# Designing a small binder against the acidic helix and strand edge of CitX

The target is citrate lyase holo-[acyl-carrier protein] synthase, often called CitX, from Lactobacillales. This enzyme attaches the prosthetic group that the acyl carrier protein of citrate lyase needs to work. The sequence used here may be one domain of it.

Target sequence: MSNTTLFTEGERVTLAEMLEVREKRVAIQRELLSSQKEDSLLMALMNIPGPIKNNQQLEAVFTEVLERIEEVLGNHLPQASLYRNLKTGAEYYFLSPLTPAQLKEKMVMIEETHPFGRLFDLDVLWMEGNDLKSISRTELGLNTRRCFICNRDAKDCGRSRRHTIEEMQDAISKIIQEGSDQLHD

The binder is a 68-residue miniprotein, and each design below changes the incumbent, meaning the best design so far.

Starting binder sequence: MKELKGFLIRIDAERPHFAVVNRDAEGVTISAAYEEDGYLKVVGPFESHQEARRYAMAVYRELERRLQ

Predicted structure:
Amino acid sequence: MSNTTLFTEGERVTLAEMLEVREKRVAIQRELLSSQKEDSLLMALMNIPGPIKNNQQLEAVFTEVLERIEEVLGNHLPQASLYRNLKTGAEYYFLSPLTPAQLKEKMVMIEETHPFGRLFDLDVLWMEGNDLKSISRTELGLNTRRCFICNRDAKDCGRSRRHTIEEMQDAISKIIQEGSDQLHD
Amino acid sequence: MKELKGFLIRIDAERPHFAVVNRDAEGVTISAAYEEDGYLKVVGPFESHQEARRYAMAVYRELERRLQ
Repeated sequence: MSNTTLFTEGERVTLAEMLEVREKRVAIQRELLSSQKEDSLLMALMNIPGPIKNNQQLEAVFTEVLERIEEVLGNHLPQASLYRNLKTGAEYYFLSPLTPAQLKEKMVMIEETHPFGRLFDLDVLWMEGNDLKSISRTELGLNTRRCFICNRDAKDCGRSRRHTIEEMQDAISKIIQEGSDQLHD
Repeated sequence: MKELKGFLIRIDAERPHFAVVNRDAEGVTISAAYEEDGYLKVVGPFESHQEARRYAMAVYRELERRLQ
């Protein structure tokens, strides 16, 4: 194991590159949902602080959670899925026949129970007319996402800048090491 | 959208990696689609979505290895 390489190996990503990929992600989401308007779409991303957003080790972490997603959704064959392994982060799209609420409940369960689940943002979207919609944890009566370090609401914690990038990276390294030990038991 | 294959071709211009596509039960096969040497490849049928995805990911990783 080399936790020091988790955030130093790979290409550095600029703000402009991140803005560009976020626009592309929305375009992909719209295209997939337009092909199957009654489906829900899973969009899976990792939340990685710092300028290195992806590398071989992080992709391996992504793949472990992707395996769990497929296991949980195995009885609900998707119309399509799409995997993109970019320097801006791995991306996984899954066009599900489940309703948005059904899919989100399953995805929140993965986020909360998988050893690497806290590292992920498993978003659920659908199309209403020409409007791209998403469903939140609070709409389902579920707890909001929690900070890796202090267990405050993750959005509130990030906005107040309570932790340095290095502190967040150290916490993520610990999650990955401990989770890898559990998965290889 | 008429065909996901057309969509996958458009994604390839931005270096997409692979997709797995299912169709209706009437002759539907689970297939994996990915780019190799500038061409769209489609492989199948597979028994499950996960098998198709694992296959495509293994192919993609081998292609990446050759480029290094």

Every structure and every outcome here is computed; nothing has been measured at the bench.

The target site has two faces. One is a helix rich in negative charge, with Glu59, Glu67, Glu70 and Glu71 alongside Thr63 and Leu66. The other is a strand running from Gln79 to Asn85, flanked by Leu77, Pro78 and Leu86, with Tyr92 and Phe94 nearby. In the starting model, the binder's second strand pairs with the target strand through backbone hydrogen bonds from Phe18, Val20 and Asn22. Its first helix lies over the acidic face, where Arg53, Arg54 and Arg61 form salt bridges with target glutamates.

## The loop after strand two, and the N-terminus

What happens when p.Asp24Trp puts a large aromatic side chain in the loop just after the binder's second strand? The design scores far below the starting binder, which remains the incumbent. Asp24 has no steady contact with the target, and with Trp24 the model no longer settles on a placement it trusts. The contacts therefore don't explain the drop.

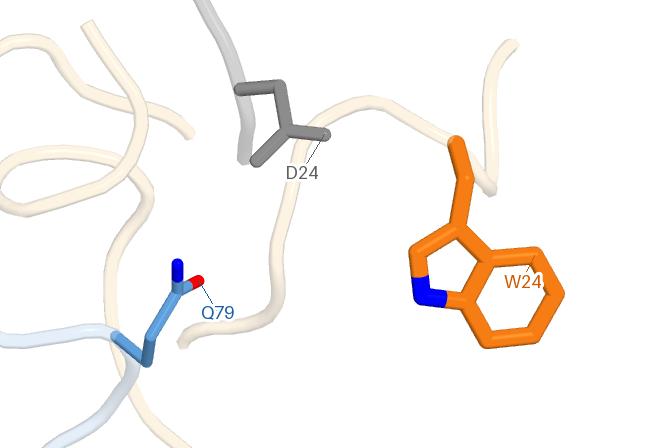
p.Asp24Trp, with the old side chain in gray, the new one in orange and target residue Gln79 in blue, the new design laid onto the incumbent's pose. The close-ups each come from a single predicted structure, whose polar contacts are dashed; a bond that most other predictions lack is treated as absent in the text.

Does the same kind of bulk matter at the very start of the chain, with p.Met1Trp? This design scores level with the incumbent, which stays as it is. Neither Met1 nor Trp1 holds a steady contact with the target, so the edit leaves the modelled interface without a new anchor.

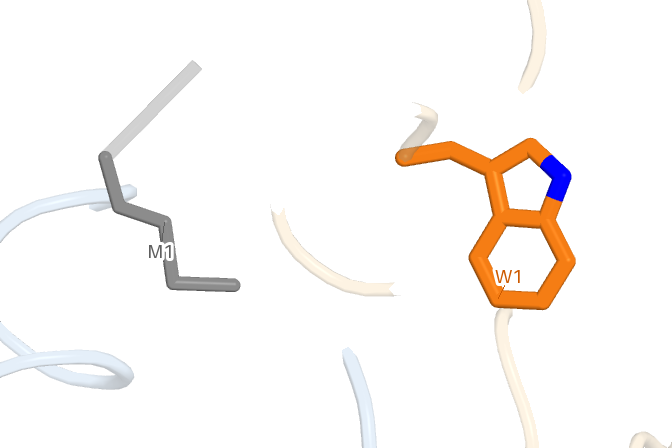
p.Met1Trp at the binder's N-terminus, with no target residue close enough to be drawn.

## The paired strands

Can the middle of the binder's second strand take a charge, as in p.Ala19Glu? By the score, this design is far inferior, and the incumbent is kept. Ala19 is a small residue resting against the target's Leu82. With Glu19, the prediction gives no trustworthy placement. A likely reason is that a larger, charged side chain is a poor match for a greasy leucine.

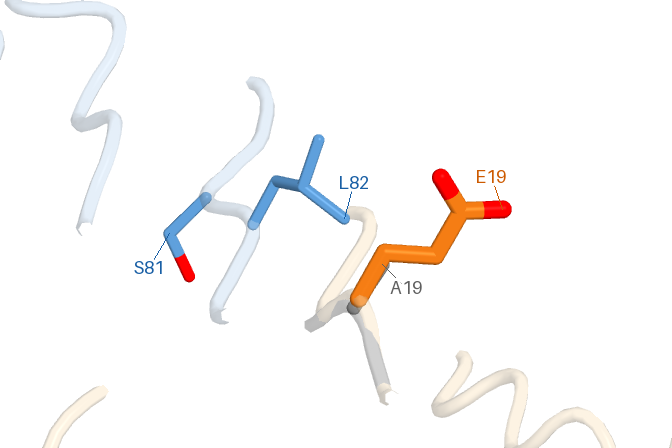
p.Ala19Glu beside target residues Ser81 and Leu82.

How much depends on the arginine in the binder's first strand, if p.Arg10Ser removes it? The score barely moves: the design is on a par with the incumbent, which stays. Arg10 makes a salt bridge with the target's Glu31, and Ser10 makes no steady contact at all. Asn22 of the binder also loses its packing against the target's Gln79. The expected cost of losing that salt bridge appears small, perhaps because it is peripheral to the rest of the interface.

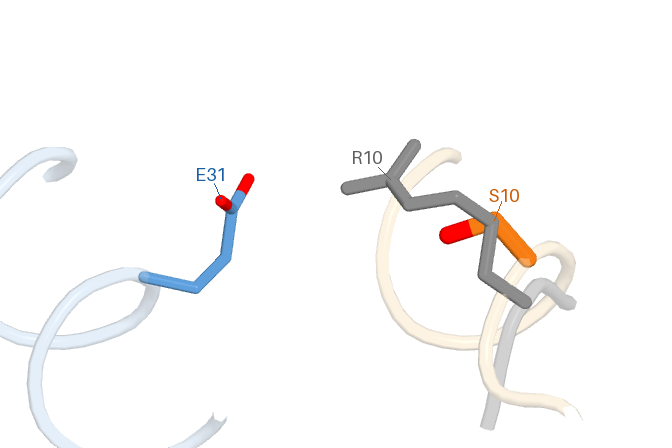
p.Arg10Ser beside target residue Glu31.

What does p.Pro16Asn do at the start of the binder's second strand? The design scores above the incumbent and replaces it, so Asn16 is carried forward. Pro16 has no steady contact with the target, whereas Asn16 forms a backbone-to-backbone hydrogen bond with the target's Asn85, extending the strand pairing. This comes despite the loss of Asn22's packing on Pro78. The gain probably reflects the backbone, since proline's is less able to hydrogen-bond than asparagine's.

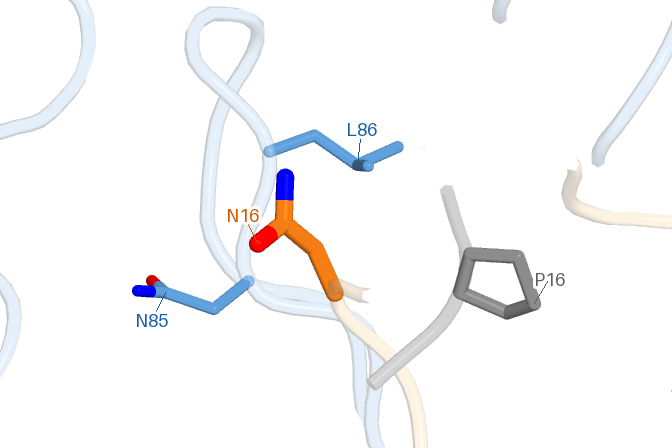
p.Pro16Asn beside target residues Asn85 and Leu86.

One residue along, is a negative charge welcome if p.His17Glu is made? It is superior by the score, and Glu17 joins Asn16 in the new incumbent. His17 packs against the target's Leu82 and Arg84. Glu17 keeps both contacts and adds a salt bridge with Arg84, a pairing of opposite charges that plausibly accounts for the improvement. The helix shifts its contacts too: His49 no longer packs on Glu70 or Phe94, Gln50 trades a hydrogen bond to Glu70 for one to the backbone of Glu67, and the binder's Glu64 gains one to Asn85.

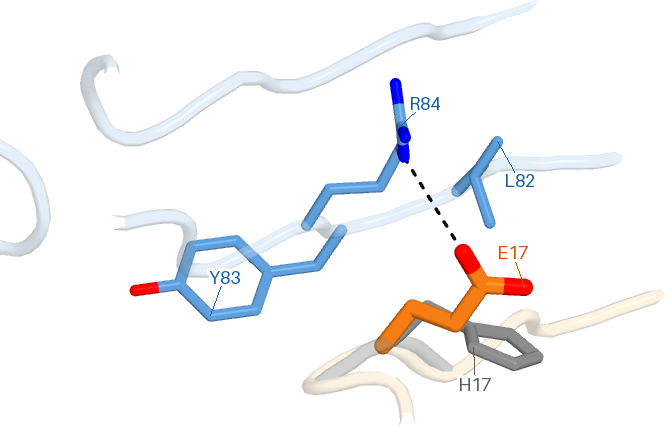
p.His17Glu beside target residues Leu82, Tyr83 and Arg84.

## Where the helix begins and the strand ends

Would a purely hydrophobic ring serve better at the start of the binder's helix, as in p.His49Phe? The design scores below the incumbent, which holds its place. His49 packs on the target's Pro78 and hydrogen-bonds to Ser81. Phe49 touches more of the target, packing on Glu70, Pro78, Ser81 and Phe94, but the hydrogen bond is gone, as is Asn16's packing on Asn85. More contact does not make up the difference here, and the likely cause is that phenylalanine's side chain cannot hydrogen-bond to Ser81.

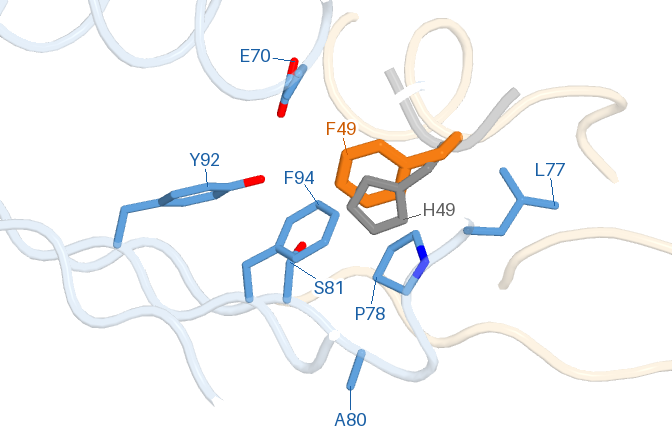
p.His49Phe beside target residues Glu70, Leu77, Pro78, Ala80, Ser81, Tyr92 and Phe94.

At the far end of the paired strand, is a shorter polar residue enough, with p.Asn22Ser? By the score it is inferior, and Asn22 stays in the incumbent. Both residues keep the backbone-to-backbone hydrogen bond with the target's Gln79. What disappears is the packing of the Asn22 side chain on that same glutamine, which the smaller serine probably cannot replace.

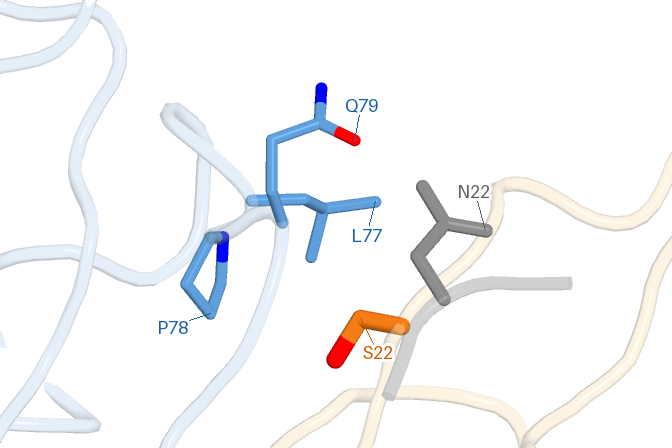
p.Asn22Ser beside target residues Leu77, Pro78 and Gln79.

## The helix over the acidic face

What becomes of the binder's helix when p.Arg53Pro is placed within it? The design scores far below the incumbent, which is unchanged. Arg53 packs on the target's Leu66 and Glu70 and forms salt bridges with Glu67 and Glu70. With Pro53 the model offers no placement worth reading in detail. The substitution removes a positive charge that faces two glutamates, which may be much of the problem, although proline also fits poorly within a helix.

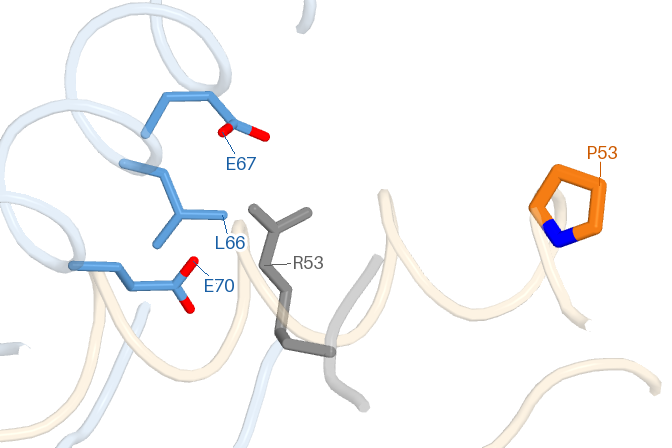
p.Arg53Pro beside target residues Leu66, Glu67 and Glu70, the new design laid onto the incumbent's pose.

Can an aromatic residue do the job instead, as p.Arg53Tyr proposes? It too is far inferior by the score, so Arg53 remains. This time the pose can be read: Tyr53 still packs on Leu66 and Glu70 and adds Tyr92, but both salt bridges vanish. Nearby, Gln50 loses its hydrogen bonds to Glu67, while His49 gains one to Glu70. The loss of positive charge is shared by both edits at this position, and it is the simplest explanation for both results.

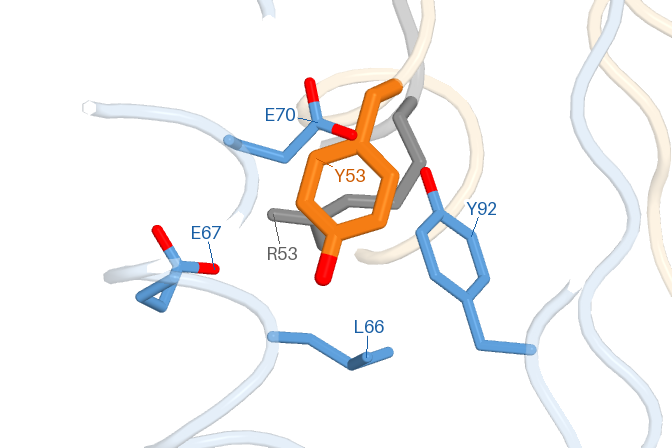
p.Arg53Tyr beside target residues Leu66, Glu67, Glu70 and Tyr92.

Further along the helix, does the aromatic ring matter if p.Tyr60Leu removes it? The design scores below the incumbent, and Tyr60 is retained. Tyr60 packs on the target's Asn85, while Leu60 packs on Tyr83 instead. The binder's Glu64 loses its hydrogen bond to Asn85, and Gln50 loses the one to the backbone of Glu67, though Asn16 and Asn22 each gain one elsewhere. Leucine, smaller and without a polar group, seems a weaker partner for this asparagine.

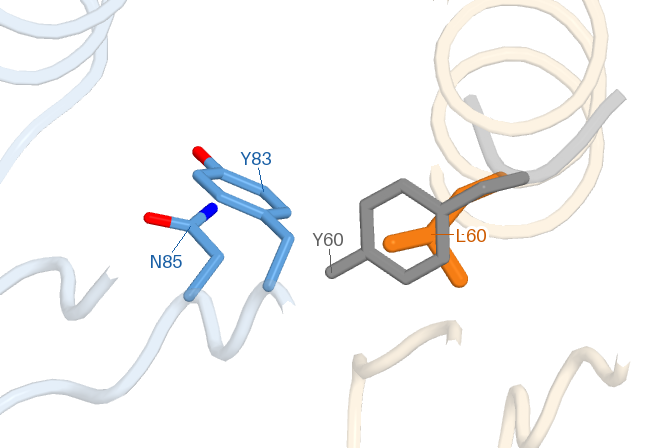
p.Tyr60Leu beside target residues Tyr83 and Asn85.

How closely must the side chain fit on the helix face that meets the strand, tested by p.Met57Val? This design falls far below the incumbent in score, and Met57 stays. Met57 packs on the target's Tyr83, while the model with Val57 has no dependable placement. Valine is shorter and may reach the tyrosine less well, but without a pose that remains a guess.

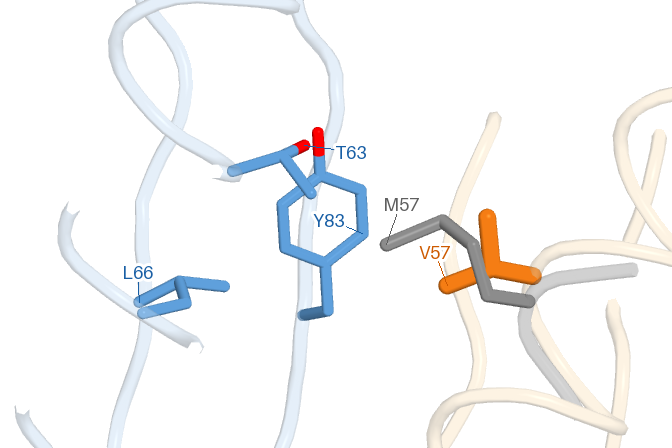
p.Met57Val beside target residues Thr63, Leu66 and Tyr83.

Is the neighboring arginine just as important, when p.Arg54Asn makes it neutral? The design is far inferior by the score, leaving the incumbent in place. Arg54 forms a salt bridge with the target's Glu67, and Asn54 makes no steady contact. Gln50 also loses its hydrogen bonds to Glu67, and Arg61 loses the one to Thr63, while His49 gains contacts with Glu70 and Phe94. The missing positive charge opposite Glu67 is the likely main cause.

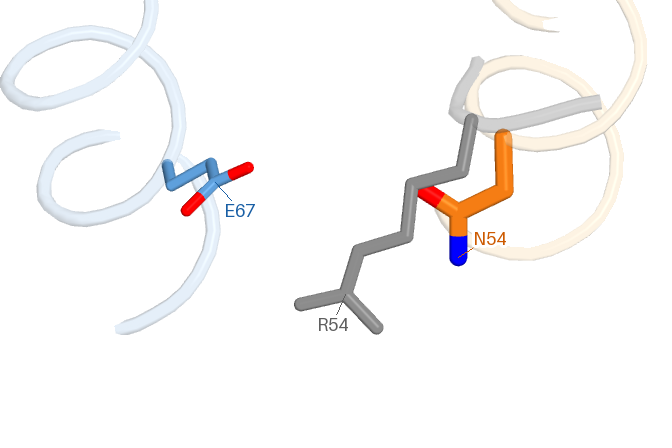
p.Arg54Asn beside target residue Glu67.

## Back to the second strand, and a loop away from the target

Can a branched aliphatic residue stand in for the strand's phenylalanine, as in p.Phe18Ile? It scores far below the incumbent, so Phe18 stays. On paper little changes: both residues keep the backbone-to-backbone hydrogen bond with the target's Tyr83 and both pack on its side. Two hydrogen bonds even appear elsewhere, from Ser31 to Glu31 and from Tyr60 to Asn85. The contact list doesn't account for so large a drop, though the loss of an aromatic ring beside Tyr83 may contribute.

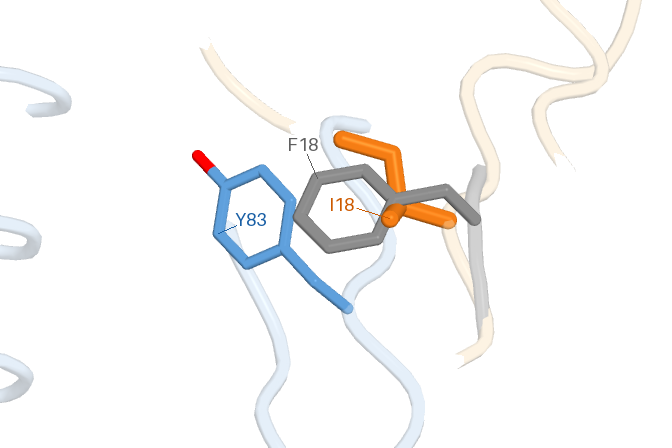
p.Phe18Ile beside target residue Tyr83.

What if the strand becomes slightly more polar through p.Val21Thr? The design scores above the incumbent and takes over, adding Thr21 to Asn16 and Glu17. Val21 and Thr21 are similar in size, and each only grazes the target's Gln79 and Ala80. No contact is gained or lost, so the modelled interface gives no clear reason for the improvement.

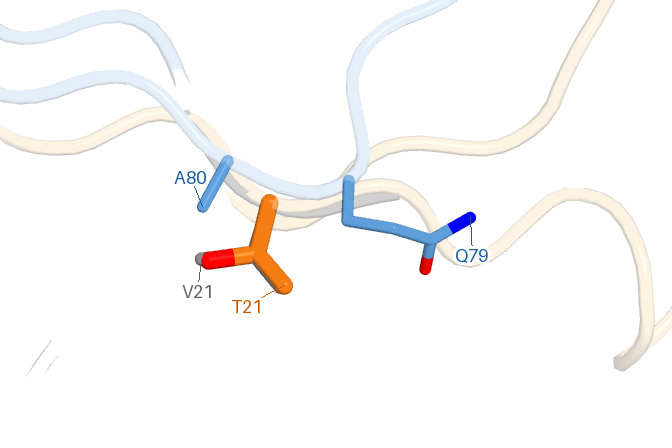
p.Val21Thr beside target residues Gln79 and Ala80.

Does a larger hydrophobic residue matter in a loop that doesn't meet the target, with p.Ile30Phe? By the score it is far inferior, and the incumbent keeps Ile30. Neither residue touches the target steadily. The one recorded change is remote, with Gln50 losing its hydrogen bond to the backbone of Glu67. That seems too little to explain the result; a disturbance within the binder itself is possible but not shown.

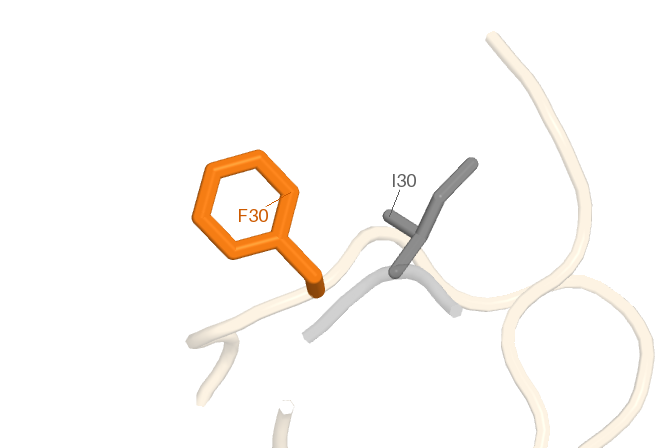
p.Ile30Phe in a binder loop, with no target residue close enough to be drawn.

## The design that comes out ahead

The best design overall carries p.Pro16Asn/p.His17Glu/p.Val21Thr, and it scores far above the starting binder.

Final binder sequence: MKELKGFLIRIDAERNEFAVTNRDAEGVTISAAYEEDGYLKVVGPFESHQEARRYAMAVYRELERRLQ

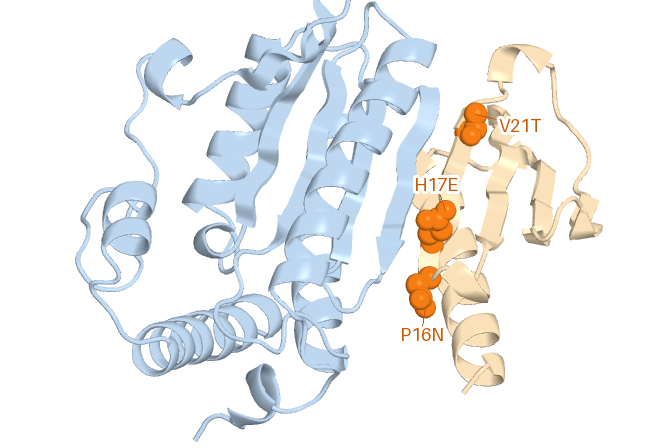
The whole final complex, with the target in pale blue, the binder in pale orange, and the side chains at positions 16, 17 and 21 that differ from the start as orange spheres.

## What this target wants from a binder

The predictions favor a binder that pairs with the target's Gln79–Asn85 strand and sets positive charge against its acidic helix.

On the binder's strand, position 16 favors a residue whose backbone can pair with Asn85, which asparagine does and proline does not. Position 17 favors a negative charge beside Arg84. Position 18 favors phenylalanine over isoleucine next to Tyr83, and position 22 favors asparagine over the shorter serine beside Gln79. Position 19 is better small than charged against Leu82. Threonine is preferred to valine at position 21, for reasons the contacts leave open.

On the binder's helix, positions 53 and 54 favor arginine facing Glu67 and Glu70; neither packing nor polarity alone makes up for the lost charge. Position 49 favors histidine, which can hydrogen-bond to Ser81, over phenylalanine. Position 57 favors methionine against Tyr83, and position 60 favors tyrosine against Asn85.

What the predictions advise against is neutralizing those arginines, putting proline in the helix, or placing a negative charge against Leu82. They also warn against bulky aromatic residues at loop positions 24 and 30, even though neither position holds the target directly. By contrast, the salt bridge from Arg10 to Glu31 looks dispensable, and the N-terminal residue appears to matter little.